Student: Which surface does this antibody Fv cover on its target, large ribosomal subunit protein uL29 from an Elusimicrobiota bacterium?
The target sequence is: MKKQELKNMTEQELSLNLEESQKTLFGYEIRHRTSPLKNPMEIRTLRRHIARIKTIFKERFNRKDQHGKI
The starting binder is: VH: QVQLVQSGGEVKKPGASVKVSCKASGYTSTNLSMSWVRQAPGQGLEWMGWIVEVLDLEKYAQKVQGRVSMTIDTHTSTANMELRSLRSDDTAVYYCAKEPGESPELLSNFNLDVWGQGTTVTVSS VL: DVVMTQSPLSLPVTLGQPASISCRSSQSLLDSNGNNYLSWFQQRPGQSPRRLIYKGSNRSSGVPDRFSGSGSGTDFTLKISRVEAEDVGVYYCMQYASVRATFGGGTKVEIK

Co-folded model of the target and the binder:
């Protein structure tokens, strides 16, 4: 999913996507240890996706923090 | 059905540190957050800070900034709040609180629906 | 920090009569989506606080419908339509519109 599409998501949509992505990553990590994946790029791609979502949350938090300063 | 169970009360001397634990049970979300609120004897509620573990985000009240650390151990679902360099005016009941969040709105999780039972910390010489 | 001002500080009430508690914030709690980031809490003697109202007007699960929240922006009201003996305690508003939440000073409700 492109970064611009993620930036347009609501907090609720981002939170659900993050949780689903983390569950999928955990599942991949368990399978990789017991039955290594044919394409480890799937894990790397998912880690990048999770990191992008977290960055968007931090950017939104920083904007809220700046507005809350006196 | 979410429950927050806190560690037992403590008596400390000025200058010491205290760590209050808060174990969360009865939920399945992997996105953990916790807020901490204290109440000095006969006084009102004072927000101390909050933490969202998955985002590495923490914010502390200005009055305690620099003396407080908040962490969450996701393995045990246990939040910890450490307050250092204790003073007599840190005597209070310390609460953990969180929104249980069936839909995990990470930045909106600071709305304190579920509260722990409180931990009394007494700072006296 | 956002300053939350509650009035009155003490509210003696007669059983069965209405009660009203005011909360004002030093800045608007309304976001661009129309949500007011204000909650009301009840603390009975010797107990942990209990959330009554969130986002300005939504009752928490299990809270009797005699409790209602209203207001927007900077001015908010908690109403108890008919006070019961179990409503004795201290009531707090809290804003969470800022990254640092803050409580009002509290309103003590007691039966006269």
């Amino acid at each position: 999913m492109k970064k611009q599409e993620l930036k347009n998501m609501t907090e609720q949509e981002l939170s659900l996507n993050l949780e689903e992505s983390q569950k999928t990553l955990f599942g991949y990590e368990i399978r990789h240890r017991t039955s290594p994946l044919k394409n480890p790029m799937e894990i790397r791609t998912l880690r990048r996706h999770i990191a992008r979502i977290k960055t968007i949350f931090k950017e939104r938090f920083n904007r809220k923090d700046q507005h809350g300063k006196i | 059905q979410v429950q927050l169970v806190q560690s037992g009360g403590e008596v400390k001397k000025p200058g010491a540190s205290v760590k209050v634990s808060c174990k969360a049970s009865g939920y399945t979300s992997t996105n953990l957050s916790m807020s901490w609120v204290r109440q000095a004897p006969g006084q009102g509620l004072e927000w101390m800070g909050w933490i969202v573990e998955v985002l590495d985000l923490e914010k502390y009240a200005q009055k305690v900034q620099g003396r407080v650390s908040m962490t969450i151990d996701t393995h045990t679902s246990t939040a910890n709040m450490e307050l250092r360099s204790l003073r007599s005016d840190d005597t209070a009941v310390y609460y953990c609180a969180k929104e249980p969040g069936e839909s995990p709105e990470l930045l909106s999780n600071f709305n304190l629906d579920v509260w722990g039972q409180g931990t009394t910390v007494t700072v006296s010489s | 920090d956002v300053v939350m001002t509650q009035s009155p500080l003490s509210l003696p009430v007669t059983l069965g009569q209405p009660a009203s508690i005011s909360c004002r914030s030093s800045q608007s709690l309304l976001d661009s989506n129309g949500n007011n980031y204000l909650s009301w809490f009840q603390q009975r003697p010797g107990q942990s606080p209990r959330r009554l109202i969130y986002k300005g007007s939504n009752r928490s699960s299990g809270v009797p419908d005699r409790f209602s929240g209203s207001g927007s922006g900077t001015d908010f009201t908690l109403k108890i339509s008919r006070v019961e003996a179990e409503d004795v305690g201290v009531y707090y508003c809290m804003q969470y519109a800022s990254v640092r939440a803050t409580f009002g000073g509290g309103t003590k409700v007691e039966i006269k």

Tutor: It covers two helical stretches, one bearing Glu11, Ser15 and Leu18, the other Lys54, Phe57, Arg60, Phe61, Lys64 and Asp65. Target residues have no prefix, while H: and L: mark the binder's heavy and light chains, each numbered sequentially. Every structure and binding effect here is computed, not measured. Each candidate is built on, and compared with, the incumbent, the best design so far.

Student: In CDR-H3, H:Glu105 rests against Glu11. True or false: tyrosine in place of H:Glu105 strengthens predicted binding.

Tutor: False; predicted binding is essentially unchanged, so the incumbent stays. The tyrosine packs against Gln12 and hydrogen-bonds to it, and H:Leu57 picks up Lys58. Trading one polar neighbour for another apparently buys little.

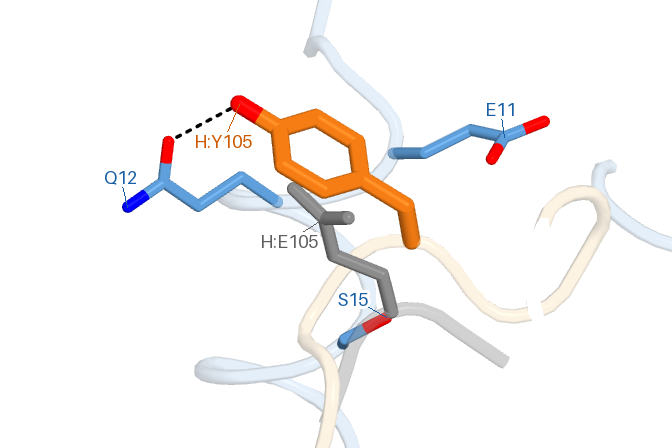
Tyrosine in place of H:Glu105 near Glu11, Gln12 and Ser15, with the old side chain gray, the new one orange and target residues blue. The close-ups each come from a single predicted structure, whose polar contacts are dashed; the text follows the consensus of the predictions, so the two can differ.

Student: H:Thr30, in CDR-H1, only grazes Glu19 and Gln22. Does a candidate with proline in place of H:Thr30 lose affinity?

Tutor: No, modelled affinity is preserved, and the mutation is not kept. Proline leans on Glu19, and H:Leu106 gains a backbone hydrogen bond to Glu11. This position is probably too peripheral to matter much.

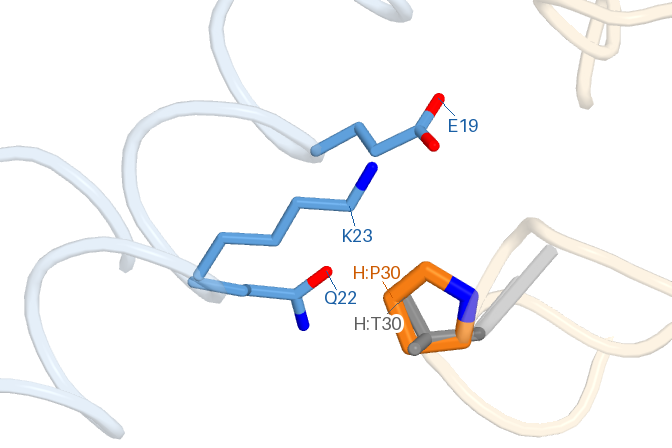
Proline in place of H:Thr30, beside Glu19, Gln22 and Lys23.

Student: H:Leu55 in CDR-H2 contacts Lys54 and Phe57, and H:Leu106 also meets Phe57. Do glutamate in place of H:Leu55 and tryptophan in place of H:Leu106 reduce binding?

Tutor: Yes, they sharply reduce predicted binding, and no reliable complex emerges. A charge beside Phe57 could be costly, as could a bulky ring, but the pair cannot tell us which.

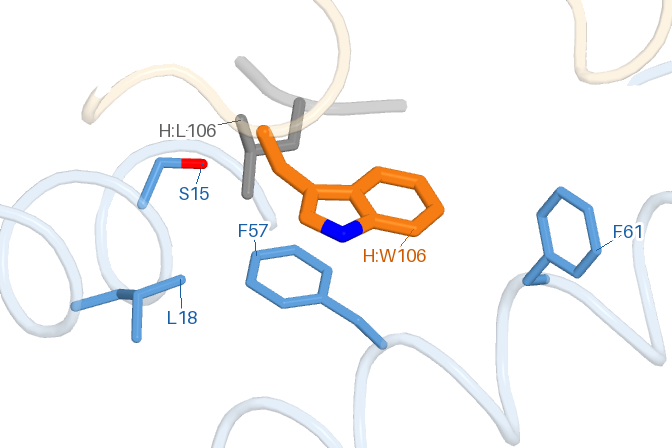
Tryptophan in place of H:Leu106, with Ser15, Leu18, Phe57 and Phe61.

Student: H:Leu57 lies against Phe61. Categorise aspartate in place of H:Leu57, with isoleucine in place of H:Leu106 at Phe57: affinity-enhancing, affinity-reducing or affinity-neutral?

Tutor: Strongly affinity-reducing in the prediction, with the binder's placement left uncertain. Aspartate is a poor partner for an aromatic face, and isoleucine branches closer to the backbone than leucine. Either might spoil the fit.

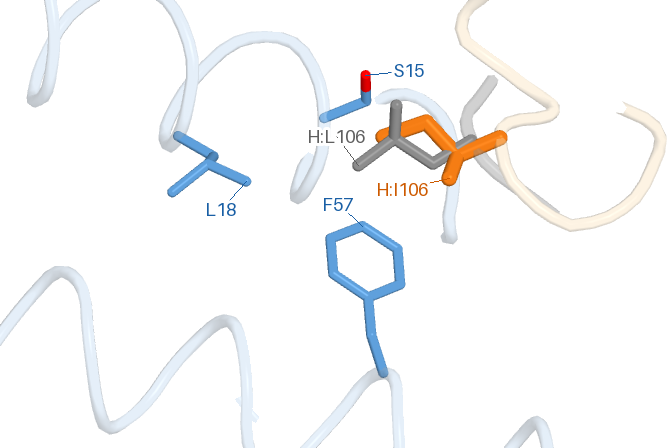
Isoleucine in place of H:Leu106, near Ser15, Leu18 and Phe57.

Student: H:Pro104 touches Ser15 and makes a backbone hydrogen bond to it. H:Leu107 makes one to Glu11 and nestles among Glu11, Phe57, Arg60 and Phe61. What is the impact of arginine in place of H:Pro104 and isoleucine in place of H:Leu107?

Tutor: Predicted binding strength increases, and this becomes the incumbent. Arginine gives up the hydrogen bond but stretches along Gln12, Ser15 and Leu16. Isoleucine keeps all of leucine's contacts, and H:Leu106 adds a backbone bond to Glu11. Wider coverage or a better-seated loop could explain the gain, which belongs to the pair.

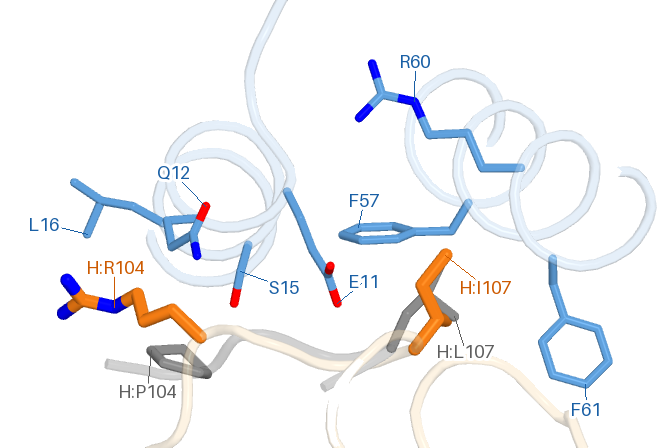
Arginine in place of H:Pro104 and isoleucine in place of H:Leu107, with Glu11, Gln12, Ser15, Leu16, Phe57, Arg60 and Phe61.

Student: H:Leu57 now touches Lys58 as well as Phe61, and H:Ile107 sits against both phenylalanines. True or false: methionine in place of H:Leu57 with glutamine in place of H:Ile107 strengthens binding.

Tutor: False; predicted binding gets much weaker, and there is no trustworthy pose. Glutamine brings a polar amide to an oily patch, and methionine is more flexible than leucine. Both are plausible causes.

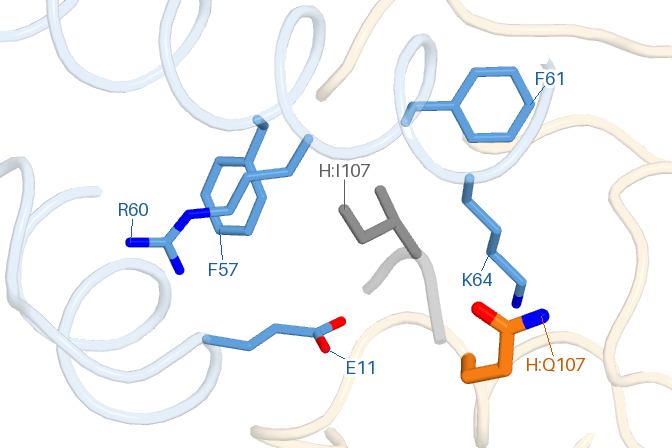
Glutamine in place of H:Ile107, overlaid on the incumbent's pose beside Glu11, Phe57, Arg60, Phe61 and Lys64.

Student: Does a candidate with only glutamate in place of H:Leu57, next to Lys58 and Phe61, lose affinity?

Tutor: Yes, a great deal of predicted affinity is lost, and the binder finds no dependable placement. A neighbouring lysine might seem to invite an acid, but nonpolar contact with Phe61 and the lysine's hydrocarbon stem probably matters more.

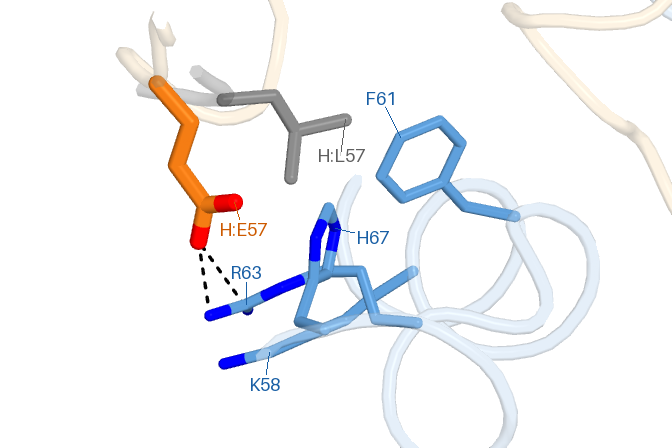
Glutamate in place of H:Leu57, with Lys58, Phe61, Arg63 and His67.

Student: H:Phe110, in CDR-H3, just brushes Lys64. Does aspartate in place of H:Phe110 reduce binding?

Tutor: No, it increases predicted binding, and the incumbent takes it on. The aspartate has no lasting target contact, yet H:Ile107 and L:Tyr96 both gain backbone hydrogen bonds to Lys64. The effect looks indirect: removing the ring or adding negative charge may help that lysine settle between the loops.

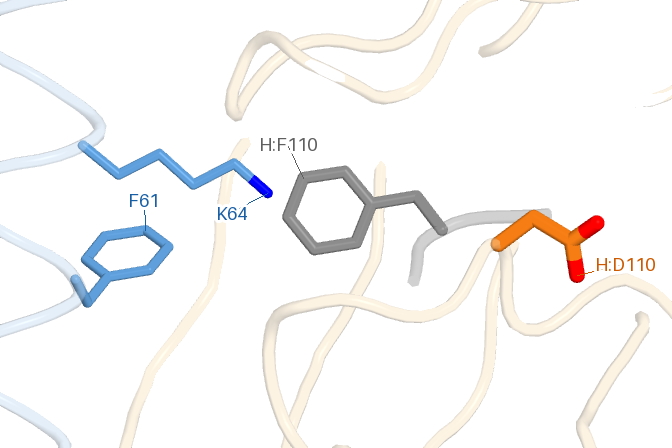
Aspartate in place of H:Phe110, shown with Phe61 and Lys64.

Student: H:Leu55 touches Lys54 and Phe57, while L:Val99 in CDR-L3 touches Phe61, Lys64 and Asp65. How would you categorise isoleucine in place of H:Leu55 with alanine in place of L:Val99?

Tutor: As affinity-enhancing in the prediction, so both carry forward. Isoleucine keeps the same partners, while alanine stays on Phe61 and makes a backbone hydrogen bond to Asp65. H:Asp56 gains a salt bridge with Lys54 and a backbone bond to Lys58. The loops may fit more closely, though neither mutation can claim that alone.

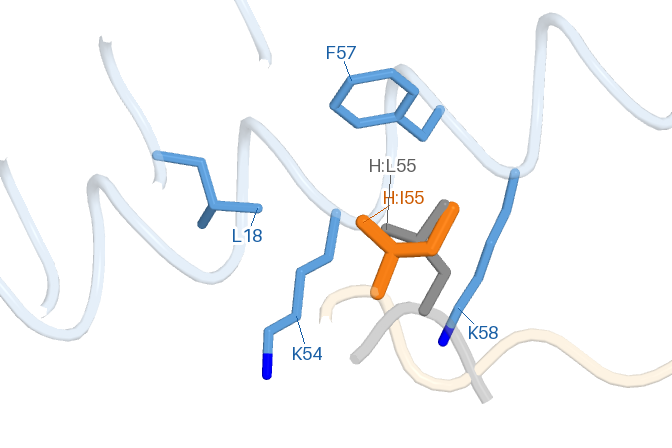
Isoleucine in place of H:Leu55, among Leu18, Lys54, Phe57 and Lys58.

Student: H:Ile107 now has backbone bonds to Glu11 and Lys64 and packs against Phe57, Arg60 and Phe61. L:Ala99 meets Phe61 and Asp65. Identify the impact of leucine in place of H:Ile107 and valine in place of L:Ala99.

Tutor: Computed binding strength decreases greatly. Leucine keeps those contacts, and valine regains its old ones without the bond to Asp65. Although L:Leu30 gains a backbone bond to Lys69, H:Ser108 loses its bonds to Glu11 and H:Ile55 leaves Lys54. Small shape changes seem to spread across the interface.

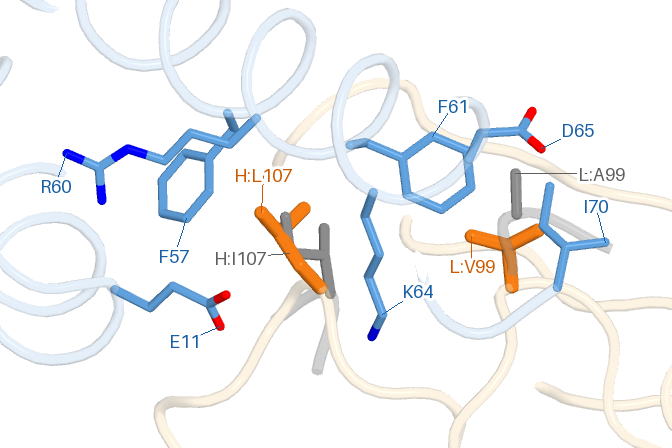
Leucine in place of H:Ile107 and valine in place of L:Ala99, with Glu11, Phe57, Arg60, Phe61, Lys64 and Asp65.

Student: H:Leu106 bridges Ser15 and Phe57, with a backbone bond to Glu11. True or false: valine in place of H:Leu106 strengthens binding.

Tutor: False; modelled binding gets far weaker. The pose shifts and valine ends up against Lys64. H:Ile55 loses Lys54, H:Asp56 loses its bond to Lys58, and H:Arg104 leaves Leu16. Valine may lack the reach and shape to span the two helices.

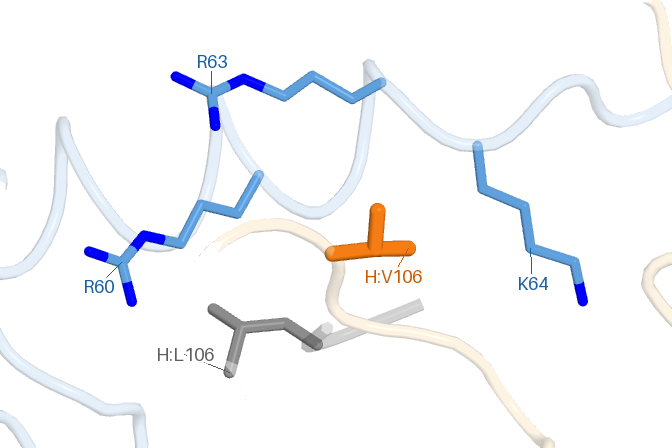
Valine in place of H:Leu106 near Arg60, Arg63 and Lys64, with the previous binder overlaid on the new pose.

Student: L:Tyr96 has only slight contact with Lys64. Does a candidate with arginine in place of L:Tyr96, and asparagine in place of H:Leu106 between Ser15 and Phe57, lose affinity?

Tutor: Yes, predicted affinity falls steeply, with no credible arrangement of the complex. Asparagine offers Phe57 little nonpolar surface, and arginine could repel Lys64, but their effects cannot be separated.

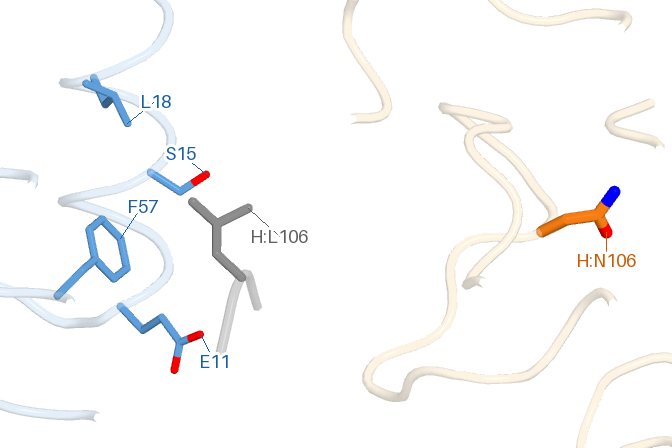
Asparagine in place of H:Leu106, overlaid on the incumbent's pose with Glu11, Ser15, Leu18 and Phe57.

Student: Does leucine in place of H:Ile107 by itself, against Phe57, Arg60 and Phe61, reduce binding?

Tutor: Yes, it greatly reduces predicted binding. Leucine still touches all three, plus Glu11, but the backbone bonds to Glu11 and Lys64 vanish. H:Leu106 also loses its bond to Glu11, H:Ile55 loses Lys54 and H:Leu57 loses Lys58. This isolates isoleucine's value in the incumbent: its branching near the backbone may hold the loop in shape for those bonds.

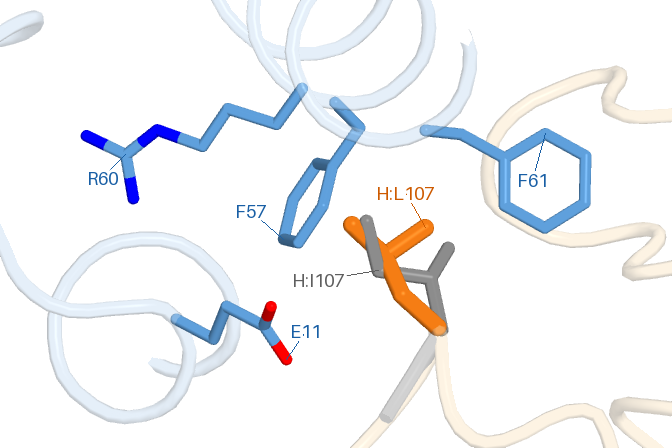
Leucine in place of H:Ile107, among Glu11, Phe57, Arg60 and Phe61.

Student: What category fits phenylalanine in place of H:Leu57, which lies on Lys58 and Phe61?

Tutor: Affinity-reducing, by a wide predicted margin, and the pose is unresolved. Since both glutamate and phenylalanine fare badly as single mutations, the site seems to need leucine's size and shape as well as its hydrophobicity.

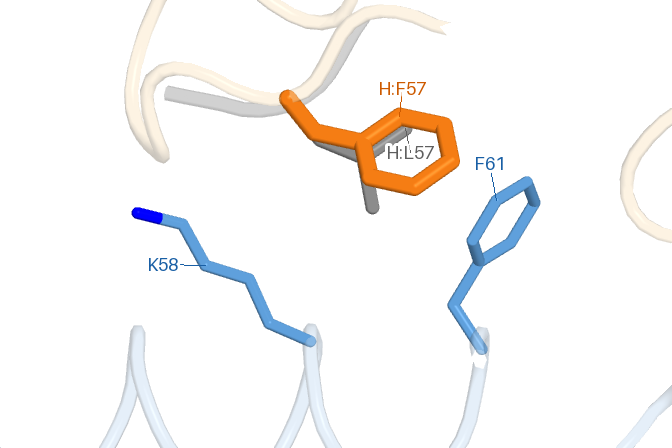
Phenylalanine in place of H:Leu57, overlaid on the incumbent's pose by Lys58 and Phe61.

Student: H:Glu105 now only skims Glu11 and Gln12, while H:Ile107 holds its site by the phenylalanines. What is the impact of histidine in place of H:Glu105 and tryptophan in place of H:Ile107?

Tutor: Expected binding strength drops heavily, and no convincing complex forms. Crowding by tryptophan is the likelier cause, given that H:105 tolerates tyrosine in the starting design, but histidine is not cleared.

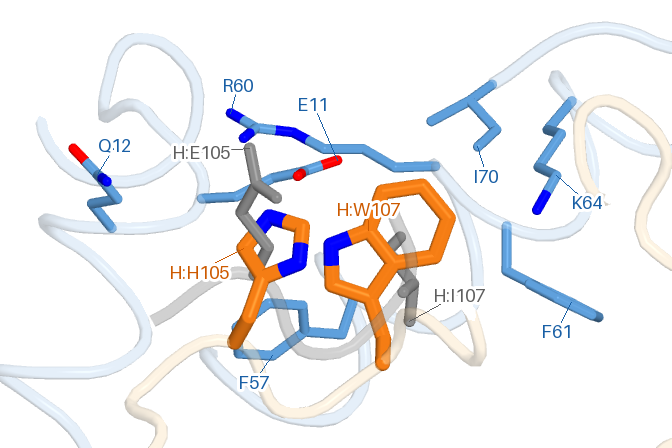
Histidine in place of H:Glu105 and tryptophan in place of H:Ile107, with Glu11, Gln12, Phe57, Arg60, Phe61 and Lys64.

Student: H:Ile55 rests on Lys54 and Phe57. True or false: tyrosine in place of H:Ile55 strengthens binding.

Tutor: False; computed binding gets much weaker. Tyrosine hydrogen-bonds to Glu11 and touches Ser15, Leu18 and Phe57. However, H:Leu106 loses Ser15 and Phe57, and H:Asp56 loses its bond to Lys58. The ring appears to take over the space H:Leu106 occupies, so its new contacts come at a neighbour's expense.

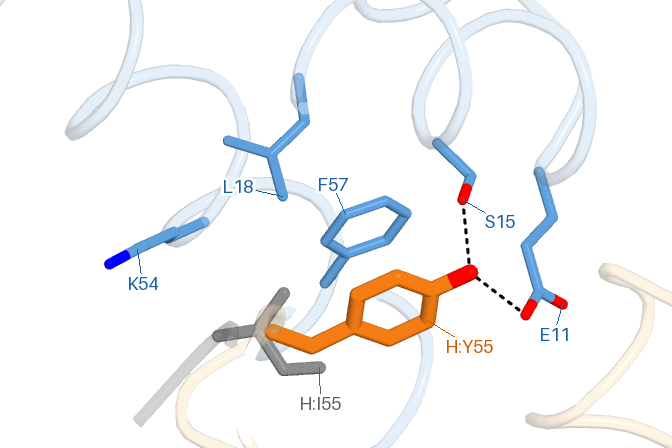
Tyrosine in place of H:Ile55, with Glu11, Ser15, Leu18, Lys54 and Phe57.

Student: H:Arg104 runs along Gln12, Ser15 and Leu16 and now forms a salt bridge with Glu19. Does a candidate with proline in place of H:Arg104, and leucine in place of H:Ile107 at the phenylalanines, lose affinity?

Tutor: Yes, much predicted affinity is lost. Proline hardly reaches Gln12 and Ser15, leucine packs without the backbone bonds, and H:Ser108 lets go of Glu11. Leucine alone already causes a large drop, so arginine's own contribution remains uncertain.

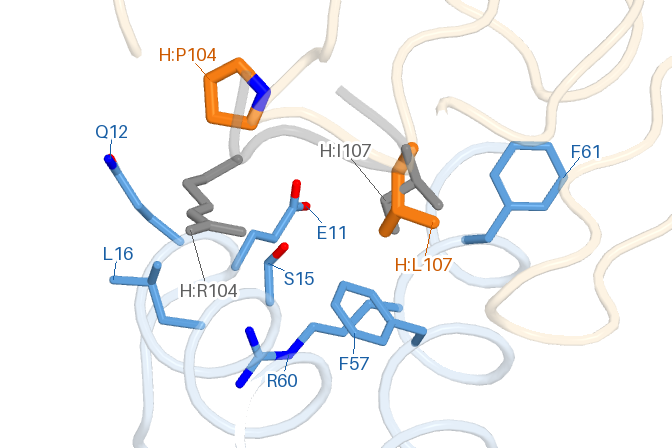
Proline in place of H:Arg104 and leucine in place of H:Ile107, with Glu11, Gln12, Ser15, Leu16, Phe57, Arg60 and Phe61.

Student: H:Leu106 and H:Ile107 both contact Phe57 and bond to Glu11 through their backbones. Do proline in place of H:Leu106 and phenylalanine in place of H:Ile107 reduce binding?

Tutor: Yes, they severely reduce predicted binding and leave the pose in doubt. Proline has no backbone NH to offer Glu11, and phenylalanine may crowd the target's rings. Either could unseat the loop.

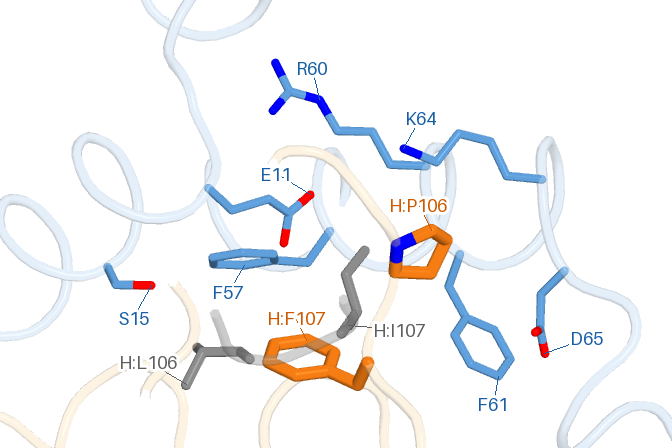
Proline in place of H:Leu106 and phenylalanine in place of H:Ile107, with Glu11, Ser15, Phe57, Arg60, Phe61 and Lys64.

Student: Which design comes out best overall?

Tutor: The incumbent carrying H:Ile55, H:Arg104, H:Ile107, H:Asp110 and L:Ala99. It is predicted to bind far better than the starting design, though its modelled interface is only moderately certain.
Its sequence is: VH: QVQLVQSGGEVKKPGASVKVSCKASGYTSTNLSMSWVRQAPGQGLEWMGWIVEVIDLEKYAQKVQGRVSMTIDTHTSTANMELRSLRSDDTAVYYCAKEPGESRELISNDNLDVWGQGTTVTVSS VL: DVVMTQSPLSLPVTLGQPASISCRSSQSLLDSNGNNYLSWFQQRPGQSPRRLIYKGSNRSSGVPDRFSGSGSGTDFTLKISRVEAEDVGVYYCMQYASARATFGGGTKVEIK

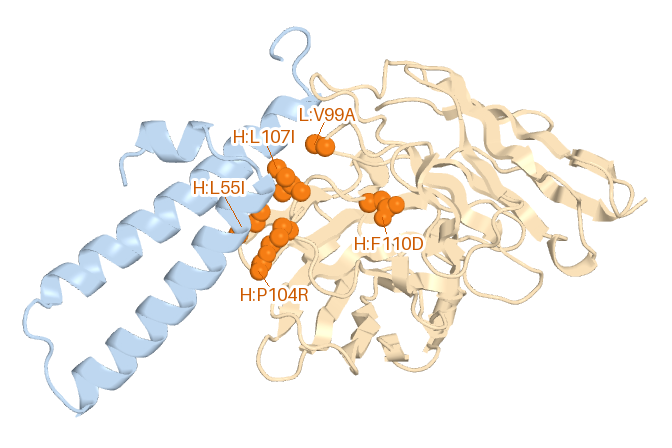
The whole final complex, with the target pale blue, the binder pale orange and side chains that differ from the start as orange spheres.

Student: So what does this target want from a binder?

Tutor: The predictions favor medium-sized aliphatic side chains around Phe57 and Phe61: isoleucine at H:55 and H:107, and leucine at H:57 and H:106. H:Trp50, H:Lys59 and L:Ala99 complete the cover of Phe61.

Around that core, they favor hydrogen bonds from H:106 through H:108 to Glu11, and from the H:107 backbone to Lys64. Aspartate at H:110 seems to help indirectly. H:Asp56 pairs with Lys54 and H:Arg104 with Glu19, although the separate worth of those salt bridges, and of the small L:Ala99, is unproven. H:30 and H:105 look more tolerant, on one single mutation each.

The predictions argue against aromatic rings or polar groups at the four core positions, and against shortening H:Leu106. Even exchanging isoleucine for leucine can be costly, so a mutation is best judged by what happens to its neighbours' contacts as well as its own.